Engineer: A glutamate on one helix of the target, an AHH domain-containing protein from Rummeliibacillus, meets all three binding loops of the starting nanobody.

The target sequence is: MAKVESKSGGKPLQKHHYATNKSKTYTHQLENVTKKYGLELDDTWNKELLPHQGRHPNAYHEYVLDRINEYDAIARGNKEIFLELFEGLKSEVRENPDMLYKEYWLKKK

The starting nanobody is: QLQLVESGGGLVQAGGSMRLSCAASRNIDLFVVGWHRQAPGKQRELVAKILYDVTKYADSVKGRFTISRDNTKNTVYLQMNSLKVEDTAVYYCAAREVLGISPYWGQGTQVTVSS

Predicted structure:
């Protein structure tokens, strides 16, 4: 089980919360932003079936938080603008699923 | 596509002040613009960044450095006060489109703080 990860298309399709709702460290910080837009982390805007498995590293969660703060600075309370920007983050993760795992973040450059 | 030119570096005594400038070749309103630094033998680290009026600073420089921008000049500044020998590094300007992955980098400017 632990060794079956190298094939990105071989992992099970499971719901992924792009902005985590299960982190004691990050969830409240994410919610401080998303509540301004009337967005709940467990709603469809933040979830997608992706080939992934296991918990994701703190570096990933920090990246998402950093991006959400940037989107908030642009959207300034406009939900449609915020969601449009957030779709960019979702596309980045879909195109780079290794971002969900520790090894990606341990690489320099 | 986007060119960044740093200026303002040089030699300064500990406790002194210096201002770095990063001039962009075009409008940078939708870019996250920031300063990174790399001391000899160390990894490059974020110093400060700005998007509109939202700023972020490394803990090691909070209260001493201020990032700002002048939209009429497509220029971002780093005001460095109370400089320490530990601030000695090559300082690089970086700009990344908000939805982009890879930043554009300047060539760097040396800041040397002598005791």
């Amino acid at each position: 089980m632990a060794k079956v990860e190298s094939k990105s298309g071989g992992k099970p399709l499971q719901k992924h919360h792009y902005a985590t709702n299960k982190s004691k460290t990050y969830t409240h910080q994410l919610e401080n932003v998303t509540k301004k837009y009337g967005l709940e982390l467990d709603d469809t805007w933040n979830k997608e079936l992706l080939p992934h498995q296991g918990r994701h590293p703190n570096a990933y969660h920090e990246y998402v938080l950093d991006r959400i703060n940037e989107y908030d600075a642009i959207a300034r309370g406009n939900k449609e603008i915020f969601l449009e920007l957030f779709e960019g983050l979702k596309s980045e993760v879909r195109e780079n699923p290794d971002m969900l795992y520790k090894e990606y973040w341990l690489k320099k450059k | 596509q986007l060119q960044l030119v740093e200026s303002g570096g040089g030699l300064v005594q500990a406790g002194g002040s210096m201002r770095l400038s990063c001039a962009a070749s075009r409008n940078i309103d939708l870019f996250v613009v920031g300063w990174h630094r790399q001391a000899p033998g160390k990894q490059r680290e974020l110093v400060a960044k700005i998007l509109y009026d939202v700023t972020k600073y490394a803990d090691s420089v909070k209260g001493r450095f201020t990032i700002s921008r002048d939209n009429t000049k497509n220029t971002v500044y780093l005001q460095m006060n109370s400089l320490k020998v530990e601030d000695t590094a090559v300082y690089y300007c970086a700009a990344r489109e908000v939805l982009g992955i890879s930043p554009y980098w300047g060539q760097g400017t040396q800041v040397t703080v002598s005791s």

Analyst: That is target Glu70, numbering sequentially along each chain rather than by an antibody scheme. Binder Val32 and Leu51 rest against it, while Lys49 and Arg96 form salt bridges to it. The structures here are modelled, and every binding effect is a prediction, not a measurement.

Engineer: The starting design is our baseline. In its CDR2, Leu51 touches target Glu70 and Ala73. Does Leu51→Phe compromise binding?

Analyst: No, predicted binding matches the baseline, which stays. The ring also reaches target Ile74, and binder Lys56 pairs with target Glu62, but other contacts disappear, including the Lys49 bridge to Glu70. Gains and losses may cancel.

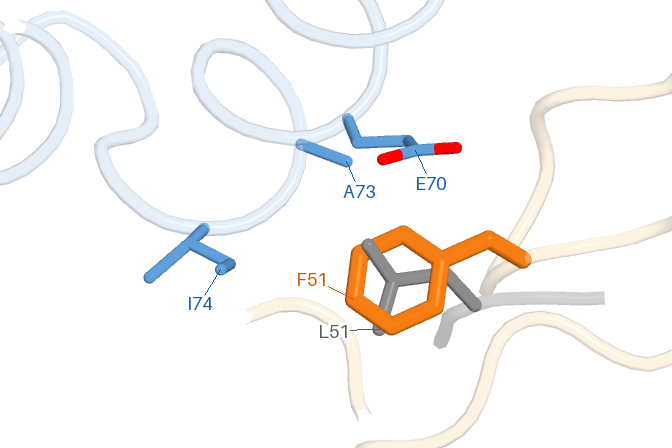
Leu51→Phe beside target Glu70, Ala73 and Ile74, with the old side chain gray, the new one orange and target residues blue. These views use one predicted model apiece and draw its polar contacts as dashes; the discussion ignores those that don't recur across predictions.

Engineer: Arg96 in CDR3 pairs with target Glu70 but lies near the target's positive Arg67. Characterise the outcome of Arg96→Thr.

Analyst: Greatly impaired binding is predicted, with no reliable pose. The salt bridge probably outweighs any repulsion, and short, neutral threonine cannot replace it.

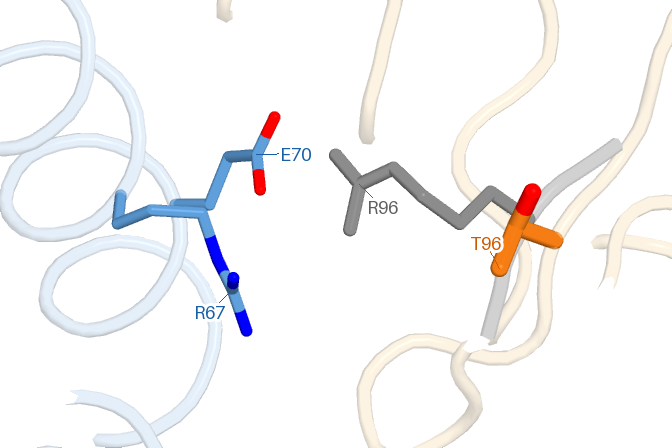
Arg96→Thr with target Arg67 and Glu70.

Engineer: Val32 in CDR1 touches target Glu70, and Val98 in CDR3 touches target Tyr71 and Ile74. Would Val32→Arg with Val98→Ile strengthen the grip?

Analyst: No, the modelled grip weakens, and the binder's placement becomes uncertain. Either larger side chain might crowd the interface, but their effects cannot be separated.

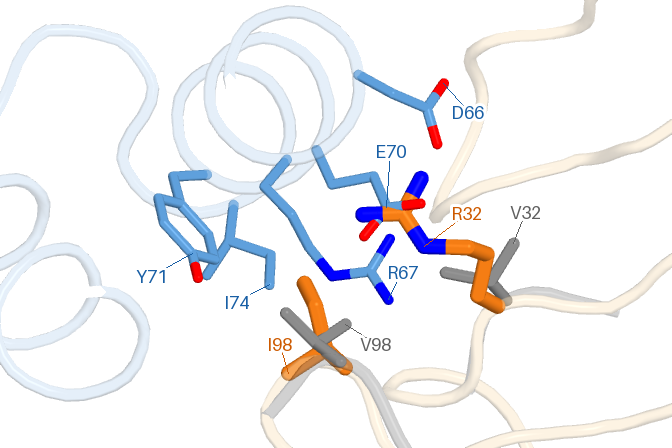
Val32→Arg and Val98→Ile laid onto the earlier pose, with target Asp66, Arg67, Glu70, Tyr71 and Ile74.

Engineer: Ile101 in CDR3 lies against target Glu92. Could Ile101→Asn weaken the interaction?

Analyst: Unlikely; it is expected to stay similar, so the baseline stands. Asparagine hydrogen-bonds to Glu92, apparently an even trade for the lost packing.

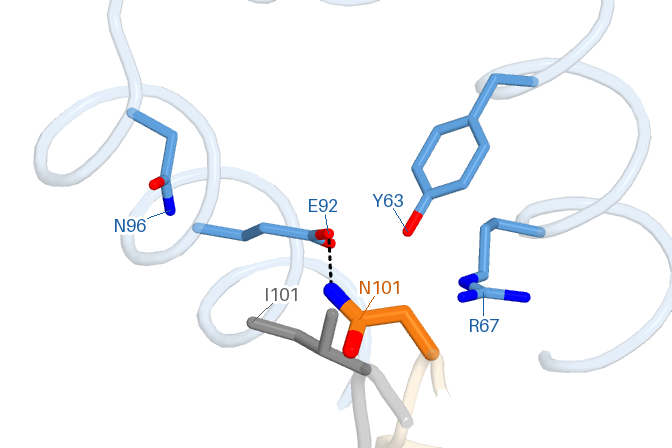
Ile101→Asn with target Tyr63, Arg67, Glu92 and Asn96.

Engineer: Leu51 still touches target Glu70 and Ala73, and Ile101 target Glu92. Would Leu51→Ile with Ile101→Arg make a stronger or weaker candidate?

Analyst: Stronger, by prediction, and both edits enter the baseline. Ile51 adds contact with target Ile74, while Arg101 still touches Glu92 and forms a salt bridge with target Glu95. A long, positive side chain plausibly suits that acidic patch, though either edit could supply the gain.

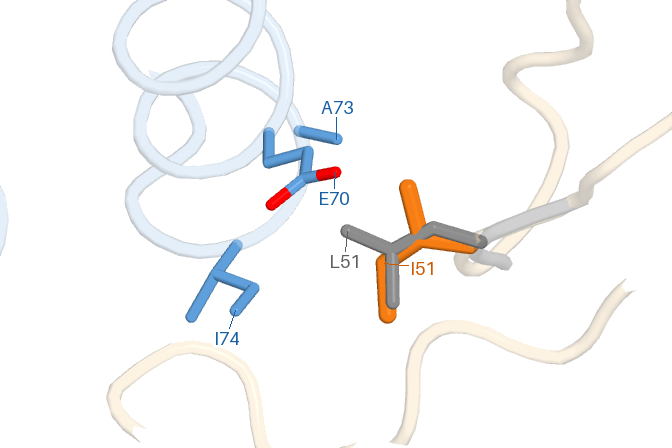
Leu51→Ile with target Glu70, Ala73 and Ile74.

Engineer: Does Arg96→Tyr, replacing a salt bridge partner of target Glu70, compromise binding relative to this baseline?

Analyst: Yes, it compromises predicted binding. The binder adopts another pose, where Tyr96 only grazes target Ile81. Losing the charge may remove an anchor.

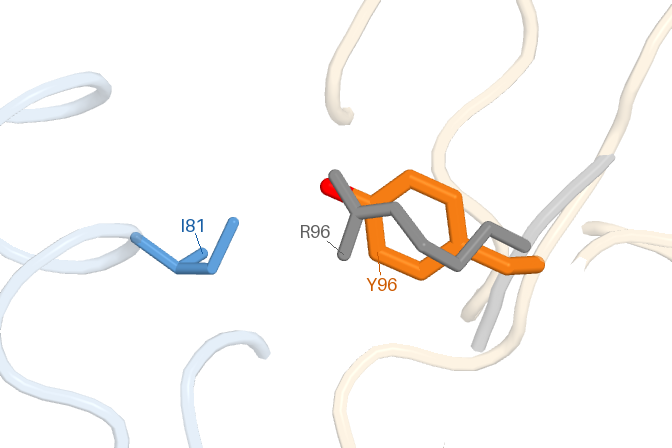
Arg96→Tyr near target Ile81, with the old binder laid onto the new pose.

Engineer: Asp53 in CDR2 pairs with target Arg76, while binder Arg101 meets target Glu92 and Glu95. Characterise Asp53→Thr together with Arg101→Ile.

Analyst: Impaired binding, in the model. Thr53 has no lasting contact, Ile101 keeps only Glu92, and binder Leu99 leaves target Tyr71. Both edits remove salt bridges, so either could be responsible.

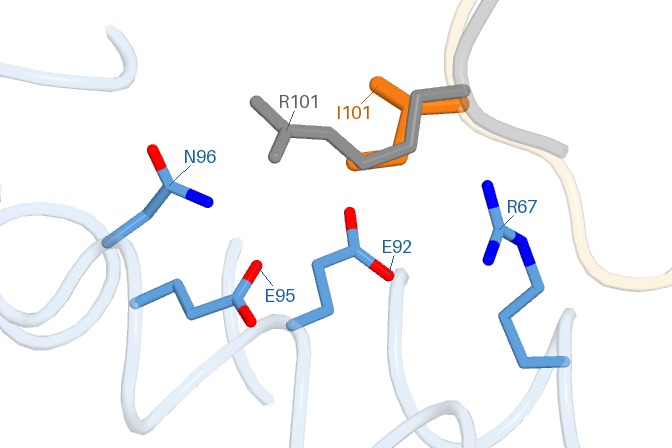
Arg101→Ile with target Arg67, Glu92, Glu95 and Asn96.

Engineer: Binder Arg96 sits near target Arg67 as well as Glu70. Would Arg96→Asp strengthen the grip?

Analyst: No, the predicted grip is far weaker, and no dependable pose emerges. Aspartate might complement Arg67 in principle, but it sacrifices the bridge to Glu70 and probably repels that residue.

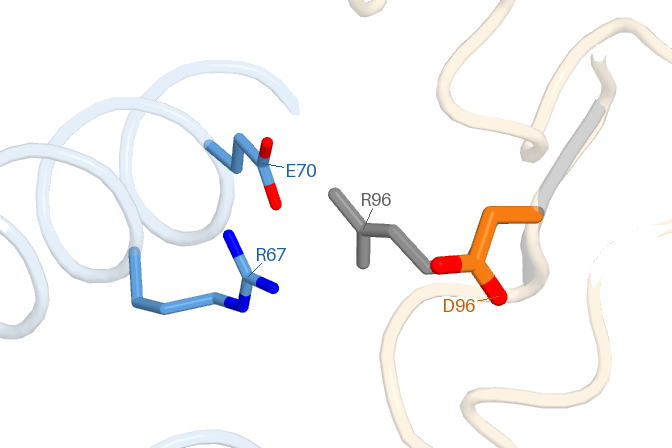
Arg96→Asp laid onto the earlier pose, with target Arg67 and Glu70.

Engineer: Could Arg96→Gln, putting a neutral, polar group by those same target charges, weaken the interaction?

Analyst: Yes, weakening is predicted. The pose changes and Gln96 finds no steady partner. Polarity alone seems a poor substitute for positive charge.

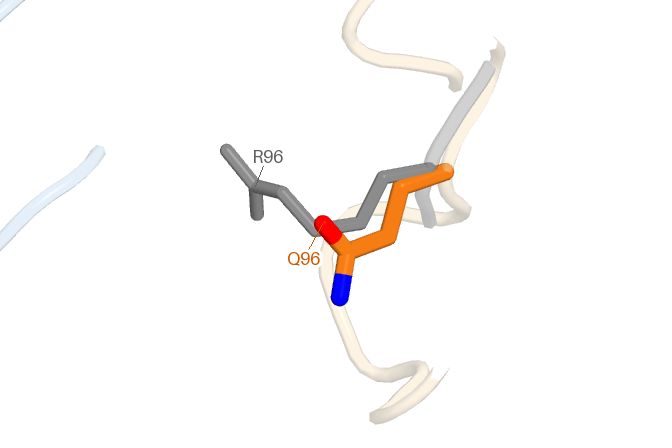
Arg96→Gln, with the old binder laid onto the new pose.

Engineer: Leu30 in CDR1 has no consistent target contact. Would Leu30→Met be a stronger or weaker candidate?

Analyst: Neither; it is predicted to be equivalent, so leucine stays. Methionine makes no lasting contact either, which probably explains the tolerance.

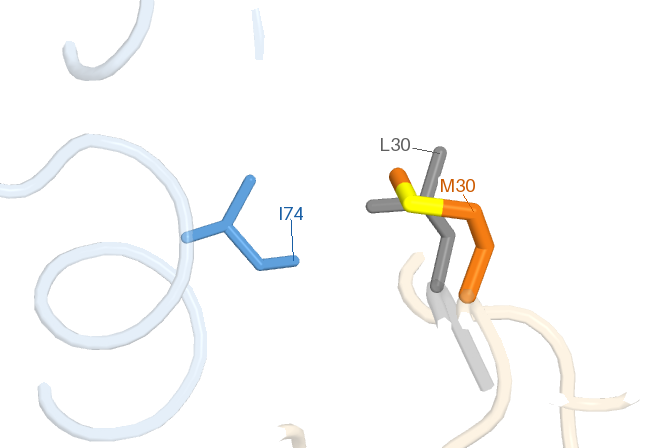
Leu30→Met with target Ile74.

Engineer: Tyr52 in CDR2 rests on target Ala73, Ile74 and Arg76. Does Tyr52→Phe compromise binding?

Analyst: Yes, predicted binding falls sharply, without a trustworthy pose. Only the hydroxyl is removed, yet it has no identified hydrogen bond to the target, so the contacts do not explain this loss.

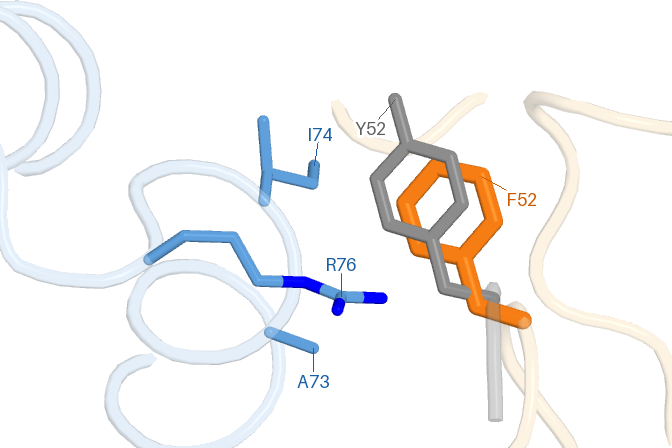
Tyr52→Phe with target Ala73, Ile74 and Arg76.

Engineer: Binder Arg101 touches target Glu92 and pairs with Glu95. Characterise the outcome of Arg101→His.

Analyst: Severely impaired binding is predicted, and the placement is uncertain. Histidine is shorter and mostly neutral, so it probably loses the bridge. That alone leaves the severity unexplained, since isoleucine and asparagine allow a pose without it.

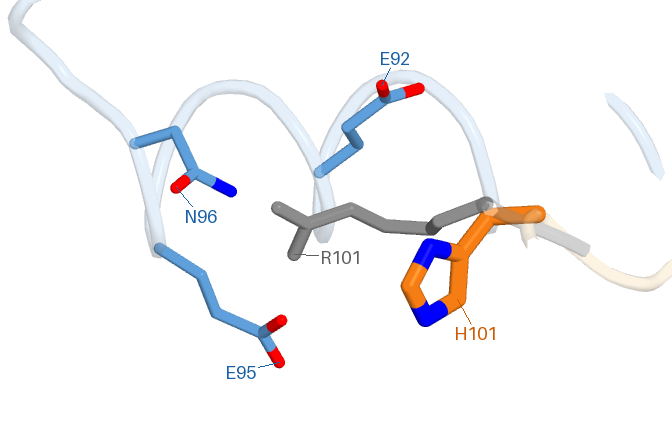
Arg101→His laid onto the earlier pose, with target Glu92, Glu95 and Asn96.

Engineer: Lys49 in CDR2 bridges target Asp66 and Glu70, close to Arg67. Would Lys49→Tyr strengthen the grip?

Analyst: No, the computed grip weakens greatly, leaving no convincing pose. A bulky neutral ring presumably cannot replace a positive charge between two acids.

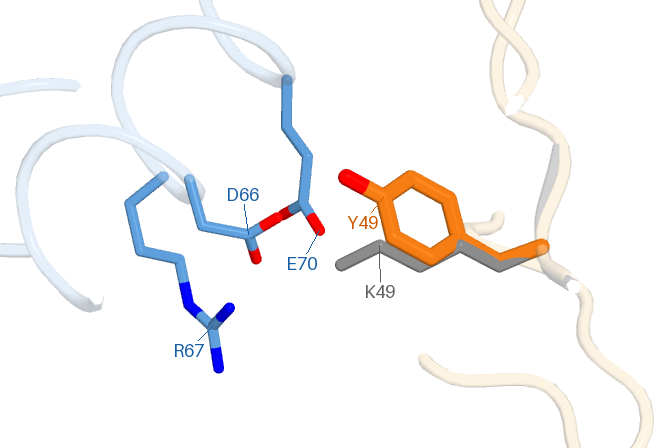
Lys49→Tyr laid onto the earlier pose, with target Asp66, Arg67 and Glu70.

Engineer: Could Arg96→Trp, exchanging the bridge to target Glu70 for a large ring, weaken the interaction?

Analyst: Yes, it is expected to. The binder sits differently, and Trp96 has no stable contact. As with the other replacements here, the missing positive charge is the likely cause.

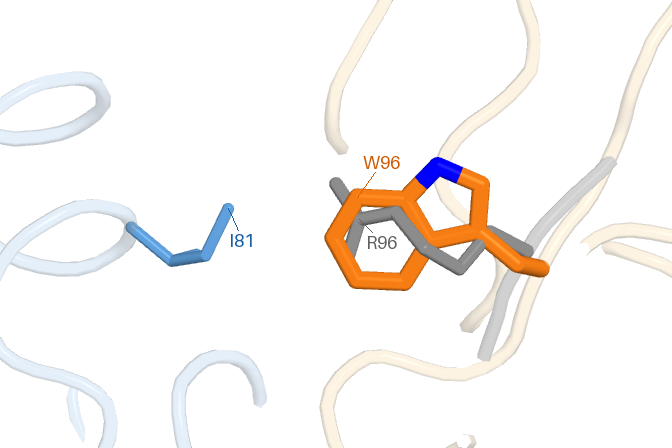
Arg96→Trp with target Ile81, the old binder laid onto the new pose.

Engineer: Would Arg101→Asn, at the contact with target Glu92 and Glu95, give a stronger or weaker candidate?

Analyst: Weaker, the prediction suggests. Asn101 merely brushes target Tyr63, Arg67 and Glu92, and binder Leu99 loses target Tyr71. Asparagine matches isoleucine in the starting design but falls short of arginine here, suggesting that the Glu95 bridge matters.

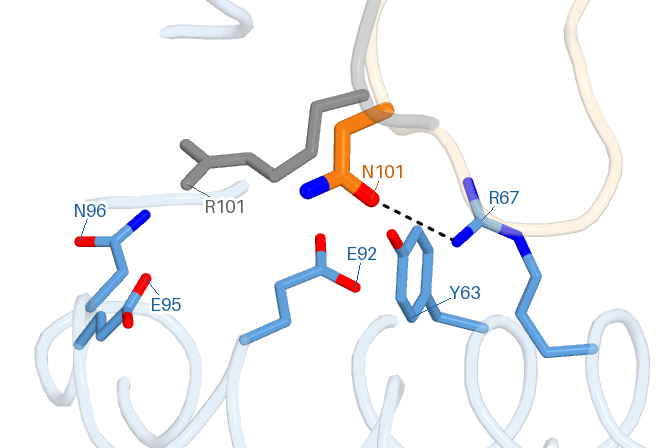
Arg101→Asn with target Tyr63, Arg67, Glu92, Glu95 and Asn96.

Engineer: Leu99 in CDR3 nestles against target Tyr71 and Leu85. Does Leu99→Asn compromise binding?

Analyst: No, it is a predicted improvement and joins the baseline. Asn99 hydrogen-bonds to target Arg67, Tyr71 and the Leu85 backbone, while touching Tyr71 and Gly88. Binder Val98 also gains contact with target Glu70. This seemingly hydrophobic spot offers polar partners, which an amide can probably satisfy where leucine cannot.

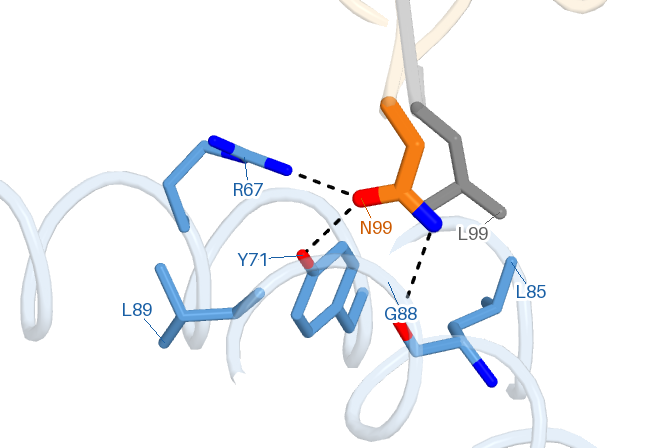
Leu99→Asn with target Arg67, Tyr71, Leu85, Gly88 and Leu89.

Engineer: Binder Lys49 still pairs with target Asp66 and Glu70. Characterise the outcome of Lys49→Arg.

Analyst: Impaired binding is predicted. Arginine keeps both bridges, and both it and binder Lys56 gain packing against Asp66, so the contacts do not explain the decline. Perhaps the broader charged group fits less comfortably.

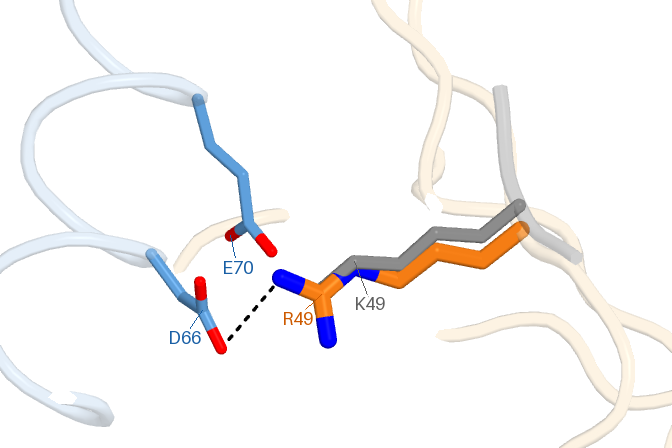
Lys49→Arg with target Asp66 and Glu70.

Engineer: Val54 in CDR2 touches target Ala73. Would Val54→Tyr strengthen the grip?

Analyst: Yes, it strengthens modelled binding and enters the baseline. Tyr54 lies against target Asn69 and Glu70 and hydrogen-bonds to Asp66. That reach along the helix apparently outweighs the losses: binder Ile51 leaves target Ala73, binder Lys56 loses its bridge to target Asp66, and binder Arg101 leaves target Glu92.

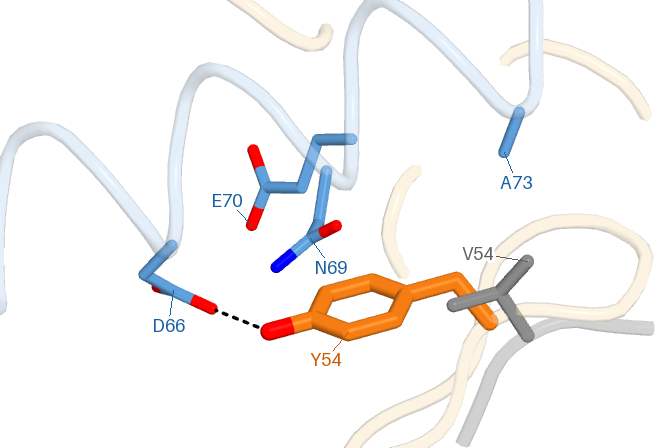
Val54→Tyr with target Asp66, Asn69, Glu70 and Ala73.

Engineer: With Tyr54 now meeting target Asp66, Asn69 and Glu70, could Tyr54→Thr weaken the interaction?

Analyst: Yes, that is the prediction. Thr54 only skims target Asn69 and Ala73. The contacts just lost all return without compensating, which suggests that tyrosine's reach and ring matter more than simply having a hydroxyl.

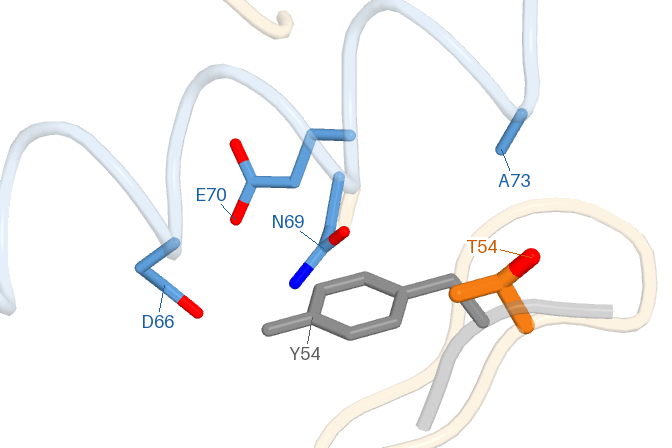
Tyr54→Thr with target Asp66, Asn69, Glu70 and Ala73.

Engineer: Which design is best overall?

Analyst: The one carrying Leu51→Ile, Val54→Tyr, Leu99→Asn and Ile101→Arg. It is predicted to bind far better than the start, with a confidently modelled interface.

Its sequence is: QLQLVESGGGLVQAGGSMRLSCAASRNIDLFVVGWHRQAPGKQRELVAKIIYDYTKYADSVKGRFTISRDNTKNTVYLQMNSLKVEDTAVYYCAAREVNGRSPYWGQGTQVTVSS

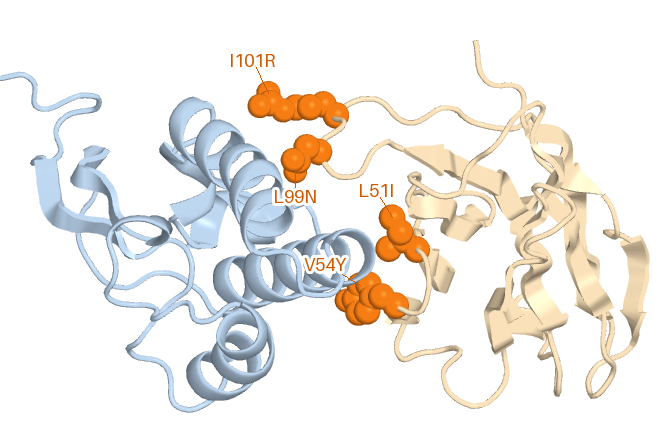
The final complex, with the target pale blue, the binder pale orange and side chains that differ from the start as orange spheres.

Engineer: What does this target want from a binder?

Analyst: The predictions favor positive side chains facing the target's acids: binder Lys49 at Asp66 and Glu70, Arg96 at Glu70, and Arg101 at Glu95. They also favor residues that both pack and hydrogen-bond, namely Tyr54 reaching target Asp66, and Asn99 among target Arg67, Tyr71 and the Leu85 backbone. Binder Val32, Ile51, Tyr52 and Val98 supply packing across the target stretch from Glu70 to Ile74.

They argue against neutral replacements at binder positions 49, 96 and 101, an acid at 96, or a short side chain at 54. Even conservative edits deserve caution, since predicted binding prefers lysine to arginine at 49 and strongly prefers tyrosine to phenylalanine at 52.